# Editing an antibody Fv against a phage gp6-like head-tail connector protein

Target, the phage gp6-like head-tail connector protein: MLELEVVKKHCRIEPDFTDDDSLLTLYIGAASRYVETWTRRKMYESETSEGYADDPDSILPGDDVKAAMLLLIGHWYENRETVSVGQAATDIPFTVESLLQPYKIYGI

Starting Fv: VH: QITLKESGPTLVKPTQTLTLTCSFSGFSLSTSGVRVGWIRQPPGKALEWLALINSKDLKRHTTSLKTRLTISKDTSKNQVVLTMTNMDPVDTATYYCARSVSGILEPEEDDFIWGQGTTVTVSS VL: ELVLTQPPSVSAAPGQKVTISCSGSSSDWGLLFISWYQQLPGTAPKLLIYDNNKRLSGIPDRFSGSKSGTSATLGITGLQTGDEADYYCGTKDTSLREQVFGGGTELTVL

The site spans a target helix carrying T37 and W38, loops carrying R40, K42 and D55 to D57, and the C-terminal stretch from Q101 to I108. Heavy CDR-H3 runs along that stretch, CDR-H2 covers P56, and the light chain meets the region around R40.

Numbering is sequential along each chain. Binder residues are marked heavy or light, and unmarked residues belong to the target. All structures and binding effects here are computed, not measured.

## 1. Heavy G103V and light D51F

Heavy G103 in CDR-H3 shares a backbone hydrogen bond with K104, and light D51 in CDR-L2 forms salt bridges with R40 and K104. Once both edits are in, predicted affinity is far lower, so the start remains the running best.

The mutant has no reliable modelled placement. Phenylalanine cannot form salt bridges and valine may crowd the backbone, so either could be responsible.

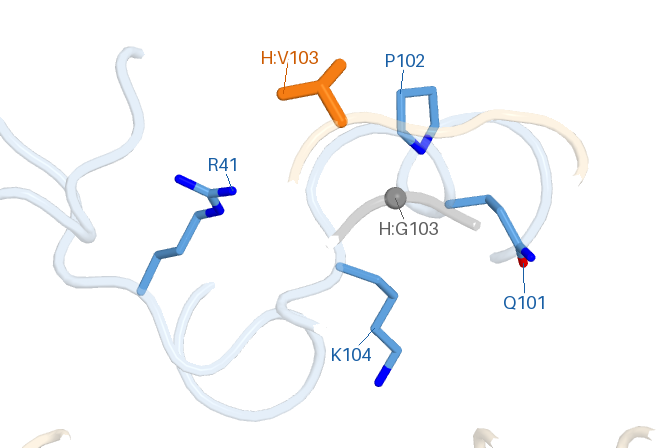
Heavy G103V near target Q101, P102 and K104, with the old residue gray, the new one orange and target residues blue. Each close-up shows one of several predicted models, with close polar atoms joined by dashes; the text goes by what most predictions agree on, which may be fewer bonds.

## 2. Light S35A

Light S35 in CDR-L1 only grazes Y106. The computed verdict on this mutant is inconsequential, and it is set aside.

Alanine makes no lasting target contact, suggesting that the serine hydroxyl contributes little.

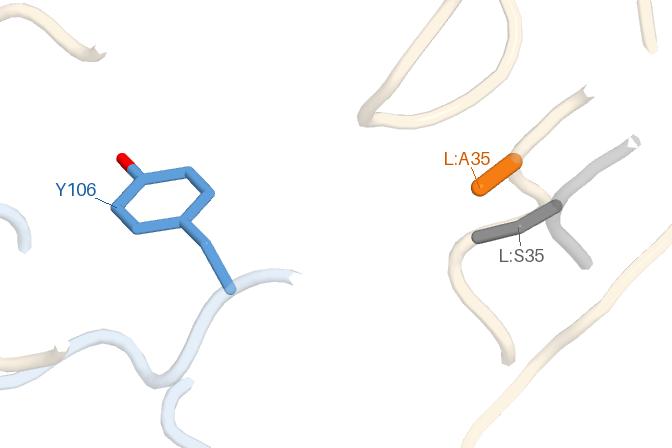
Light S35A near target Y106.

## 3. Heavy G103W and heavy P107Y

In CDR-H3, heavy G103 bonds to the K104 backbone and heavy P107 rests against Y106. Together the edits are predicted to disfavor binding, and both are dropped.

Tyrosine still meets Y106. Tryptophan lies against P102 and Y103 without the backbone bond, and heavy I104 loses its bond to Q101. Added bulk may push the loop out of register.

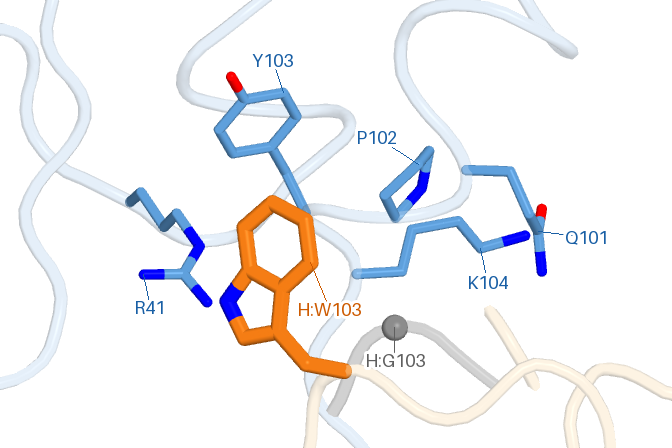
Heavy G103W near target Q101, P102, Y103 and K104.

## 4. Heavy L58A, heavy A98I, light L31G and light F33I

Heavy L58 in CDR-H2 touches D55 and P56, and heavy A98 in CDR-H3 brushes I108. In CDR-L1, light L31 meets T37 and light F33 covers W38 and R40. With all four edits in, expected affinity is about unchanged, and none is kept.

Both heavy positions keep their contacts, while light G31 lets go and light I33 holds only R40. New contacts to I108 from heavy S100, heavy W114 and light Y37 may offset the losses.

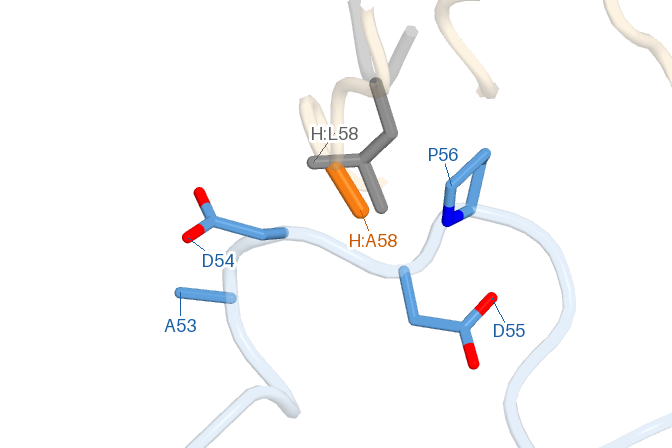
Heavy L58A near target D55 and P56.

## 5. Heavy L52F and heavy L58Y

Both CDR-H2 leucines sit against P56, and heavy L58 also touches D55. The prediction for this mutant is detrimental, so the leucines stay.

Phenylalanine additionally reaches I108 and tyrosine reaches A53, but light F33 leaves R40. The larger rings may gain local contact at the expense of fit elsewhere.

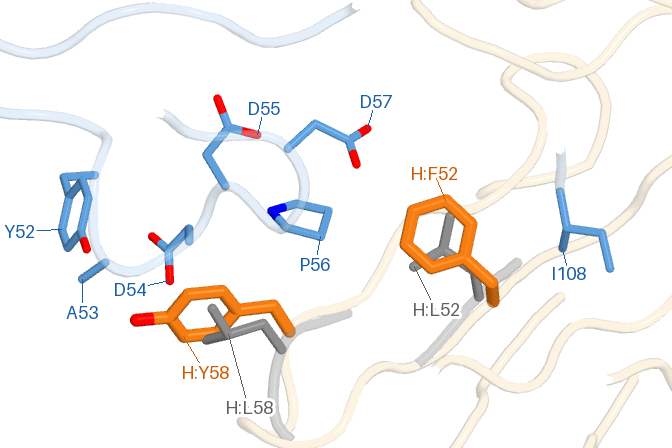
Heavy L52F and heavy L58Y near target A53, D55, P56 and I108.

## 6. Heavy R35L, heavy L52E, heavy I104L and light F33H

Heavy R35 in CDR-H1 pairs with D57 and touches I105, while heavy L52 meets P56. Heavy I104 bonds through its backbone to Q101 and Y106, and light F33 covers W38 and R40. These edits strongly disfavor modelled binding and are discarded.

Heavy L35 touches I108, heavy E52 merely skims it, heavy L104 keeps only the Y106 bond, and light H33 trades R40 for K104. Removing a positive charge and adding a negative one near the acidic loop is a plausible cause.

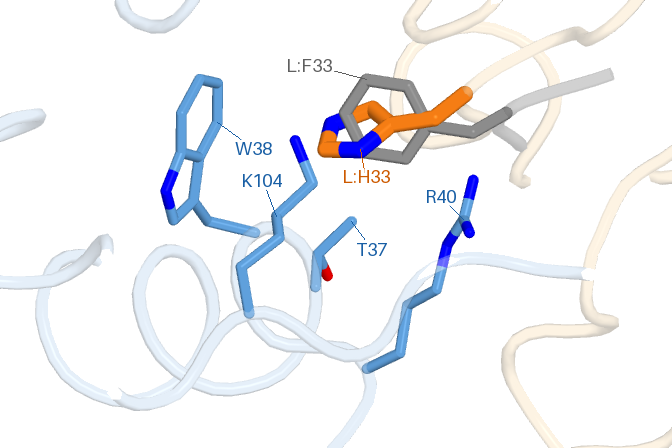
Light F33H near target W38, R40 and K104.

## 7. Heavy L105E

Heavy L105 in CDR-H3 lies against Q101. Once glutamate is in the sequence, predicted affinity is higher, and this mutant becomes the running best.

The Q101 contact persists, while heavy L58 gains Y52 and light R97 hydrogen-bonds to Y44. Glutamate may suit a polar neighbor better than leucine does, though no new local bond explains the gain.

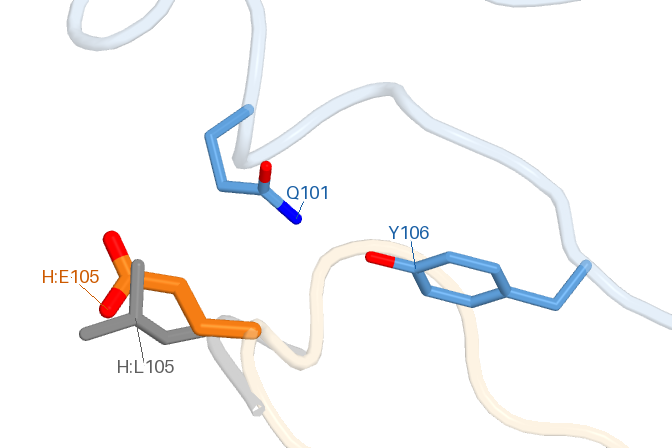
Heavy L105E near target Q101 and Y106.

## 8. Heavy N54Y and heavy G103D

Heavy N54 in CDR-H2 touches P56 and bonds to its backbone, and heavy G103 bonds to the K104 backbone. The computed verdict is detrimental, and neither edit carries forward.

The Fv shifts, with tyrosine bonding to D57 and aspartate forming a salt bridge with R41. These gains apparently fail to repay the displacement and the lost backbone bonds.

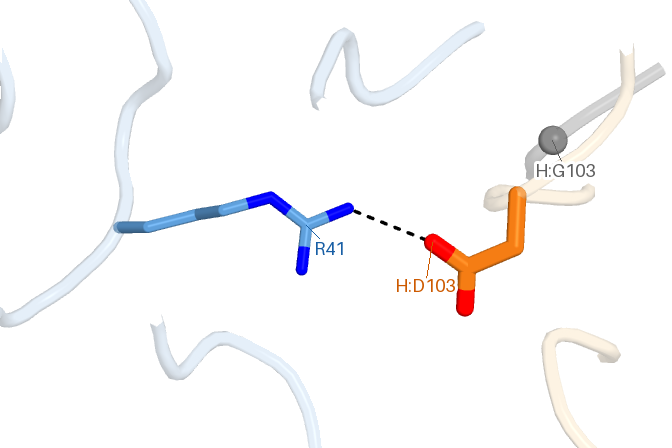
Heavy G103D near target R41, with the old binder laid onto the new pose.

## 9. Heavy R35N and heavy G103M

Heavy R35 pairs with D57 and bonds to the I108 backbone, while heavy G103 holds the K104 backbone. The pair of edits is predicted to disfavor binding strongly, leaving the running best unchanged.

No dependable complex emerges, so new contacts are unknown. Asparagine lacks the charge to pair with D57. Each replacement of heavy G103 has accompanied a loss, which suggests a need for glycine, although none is tested alone.

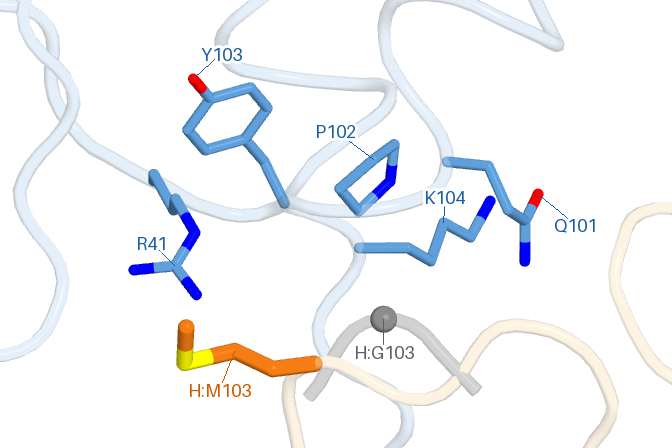
Heavy G103M near target R41, Q101 and K104.

## 10. Heavy K56N

Heavy K56 in CDR-H2 has only a glancing contact with Y52. With asparagine in its place, expected affinity is lower, so lysine stays.

Asparagine finds no stable partner, heavy L58 loses Y52, and heavy I104 gains packing against Y106. These contacts do not explain the result, though lysine's charge may complement the acidic loop from a distance.

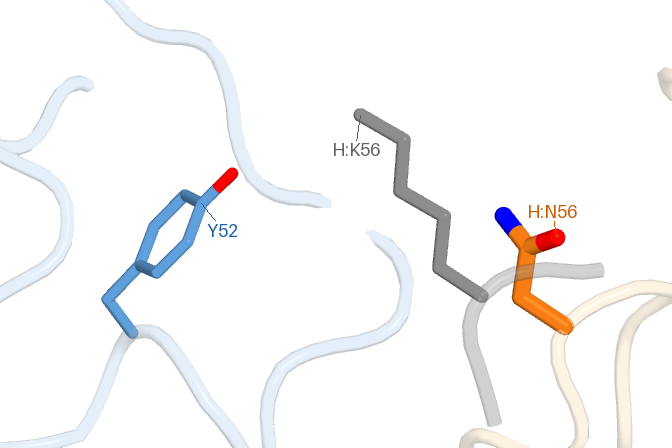
Heavy K56N near target Y52.

## 11. Heavy S100K

Heavy S100 in CDR-H3 sits against I108. The modelled verdict is severely detrimental, and serine is retained.

Lysine bonds to the I108 backbone, while heavy R35 loses its own bond there and ends up near the like-charged R41. Heavy L58 also loses Y52 and A53. A long cation probably crowds an already positive region.

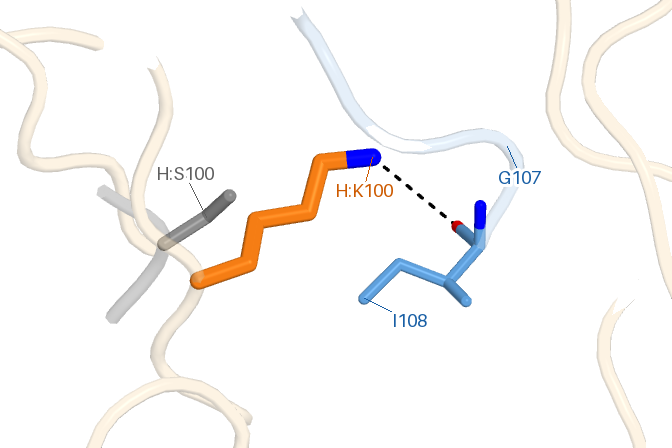
Heavy S100K near target G107 and I108.

## 12. Heavy I104P and light F33L

Heavy I104 makes backbone hydrogen bonds to Q101 and Y106, and light F33 leans on R40. Together these edits favor predicted binding, and both join heavy L105E in the running best.

Proline keeps both bonds and settles against Y106, leucine meets W38, and heavy V101 gains a backbone bond with Y106. Proline may steady the bound shape of CDR-H3, or leucine may fit the helix better; their effects cannot be separated.

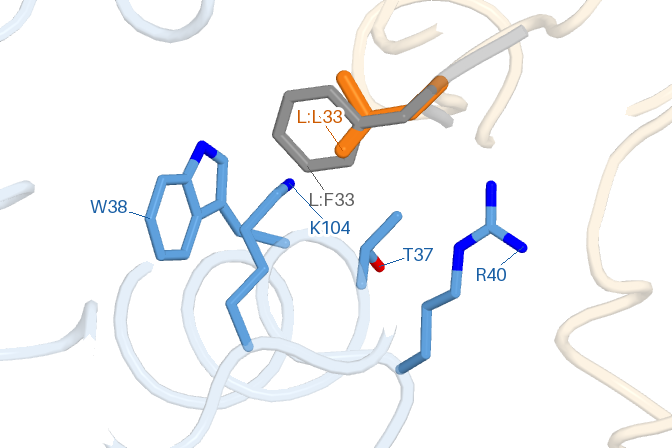
Light F33L near target W38 and R40, with the old binder laid onto the new pose.

## 13. Heavy V101A, light K92Y, light T94S and light Q99E

Heavy V101 bonds to the Y106 backbone. In CDR-L3, light K92 contacts R40 and pairs with D57, light T94 grazes T37, and light Q99 hydrogen-bonds to R40. Once all four edits are in, computed affinity is higher, making this the running best.

Light Y92 lies against T37 and R40, and light S94 touches E36 and bonds to T37. Light E99 forms a salt bridge with R40 and touches I108, while heavy A101 hardly reaches Y106. A better charge match around R40 is a likely contributor, even with heavy R35 now close by, but no edit is isolated.

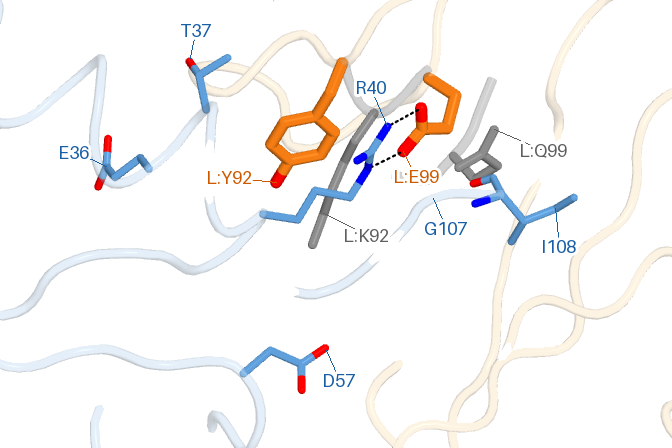
Light K92Y and light Q99E near target T37, R40, D57 and I108.

## 14. Light L31R and light S94T

Light L31 now nestles among A30, Y34 and W76, and light S94 contacts E36 and T37. The predicted verdict is inconsequential, and the running best stands.

Threonine reproduces serine's contacts. Arginine lies along R33, Y34 and T37 and bonds to T37, which may balance its repulsion from R33.

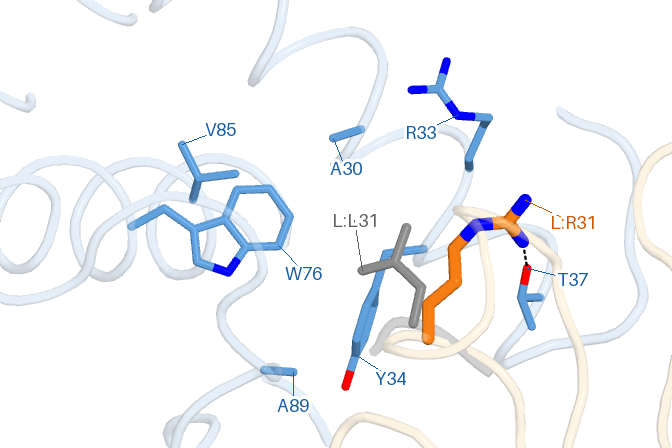
Light L31R near target A30, R33, Y34, T37 and W76.

## 15. Heavy A101R and light L33Y

Heavy A101 brushes Y106, and light L33 rests on W38. These edits have a roughly neutral influence on modelled binding and are not adopted.

Arginine restores the backbone bond with Y106, and tyrosine keeps W38 while bonding to Y34 and E97. The added bonds bring no clear gain, perhaps because polar groups must shed water to form them.

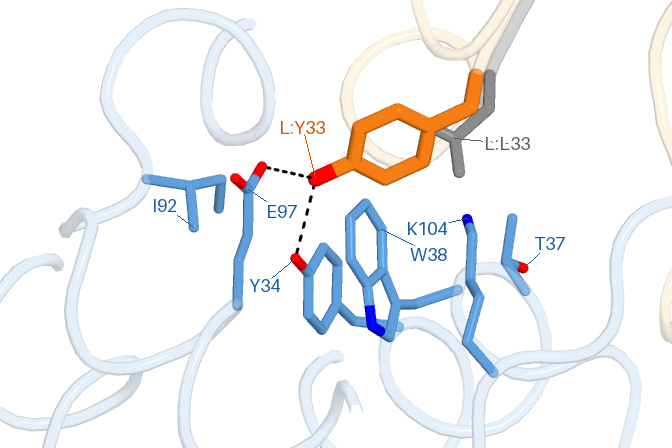
Light L33Y near target Y34, W38 and E97.

## 16. Heavy K56V, light L33T, light Y50F and light E99W

Heavy K56 touches P56, light L33 touches W38, and light Y50 in the framework touches Y106. Light E99 pairs with R40 and meets I108. With these edits in, predicted affinity is far lower, and all are dropped.

Those packing contacts survive, threonine adds bonds to R40 and K104, and tryptophan spreads over R40, G107 and I108. However, the R40 salt bridge disappears, as does the bond from heavy N54 to D57. Losing the charges of light E99 and heavy K56 may outweigh the gains.

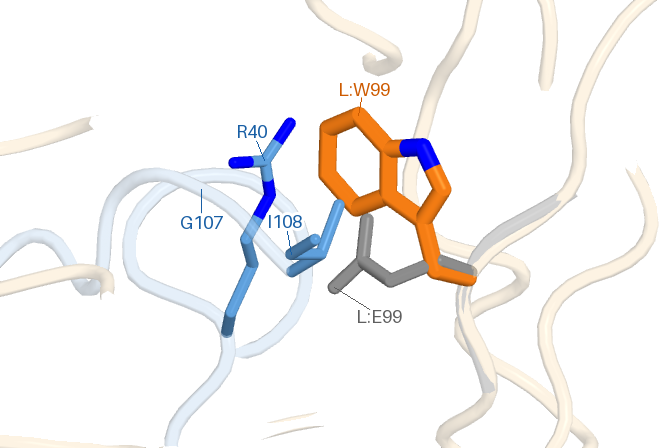
Light E99W near target R40, G107 and I108, with the old binder laid onto the new pose.

## The overall best design

Mutant 13 is the overall best and is predicted to bind far better than the start. It carries heavy V101A, heavy I104P, heavy L105E, light F33L, light K92Y, light T94S and light Q99E.

Final Fv: VH: QITLKESGPTLVKPTQTLTLTCSFSGFSLSTSGVRVGWIRQPPGKALEWLALINSKDLKRHTTSLKTRLTISKDTSKNQVVLTMTNMDPVDTATYYCARSASGPEEPEEDDFIWGQGTTVTVSS VL: ELVLTQPPSVSAAPGQKVTISCSGSSSDWGLLLISWYQQLPGTAPKLLIYDNNKRLSGIPDRFSGSKSGTSATLGITGLQTGDEADYYCGTYDSSLREEVFGGGTELTVL

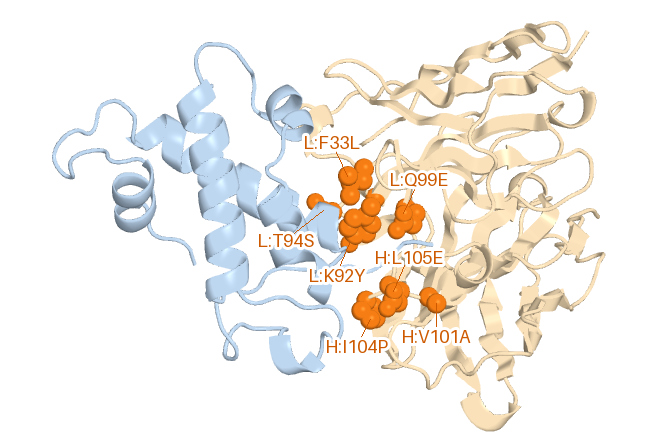
The final complex, with the target pale blue, the binder pale orange and side chains that differ from the start as orange spheres.

## What this target wants from a binder

The predictions favor a close fit around the target's C-terminal stretch. Heavy P107, heavy F112 and light Y50 surround Y106 with rings, while heavy I39, heavy A98 and heavy W114 give I108 a nonpolar seat. Single edits support serine over lysine at heavy 100 and glutamate over leucine at heavy 105. Support for heavy G103 and heavy P104 comes only from combined edits.

Charge complementarity is also favored. Light E99, light D51 and light D28 offer acids to R40, K104 and R33, respectively. The acidic loop takes basic partners, with heavy R35 at D57, light R97 at D55 and heavy K56 alongside. Along the helix, the best design uses aromatic light Y92, a small hydroxyl at light 94 and leucine at light 33, though light 31 and light 33 appear to tolerate other side chains.

The predictions argue against replacing heavy G103, putting lysine at heavy 100, making heavy 52 and heavy 58 both aromatic, or trading charged partners for hydrophobic bulk, even where that adds contacts.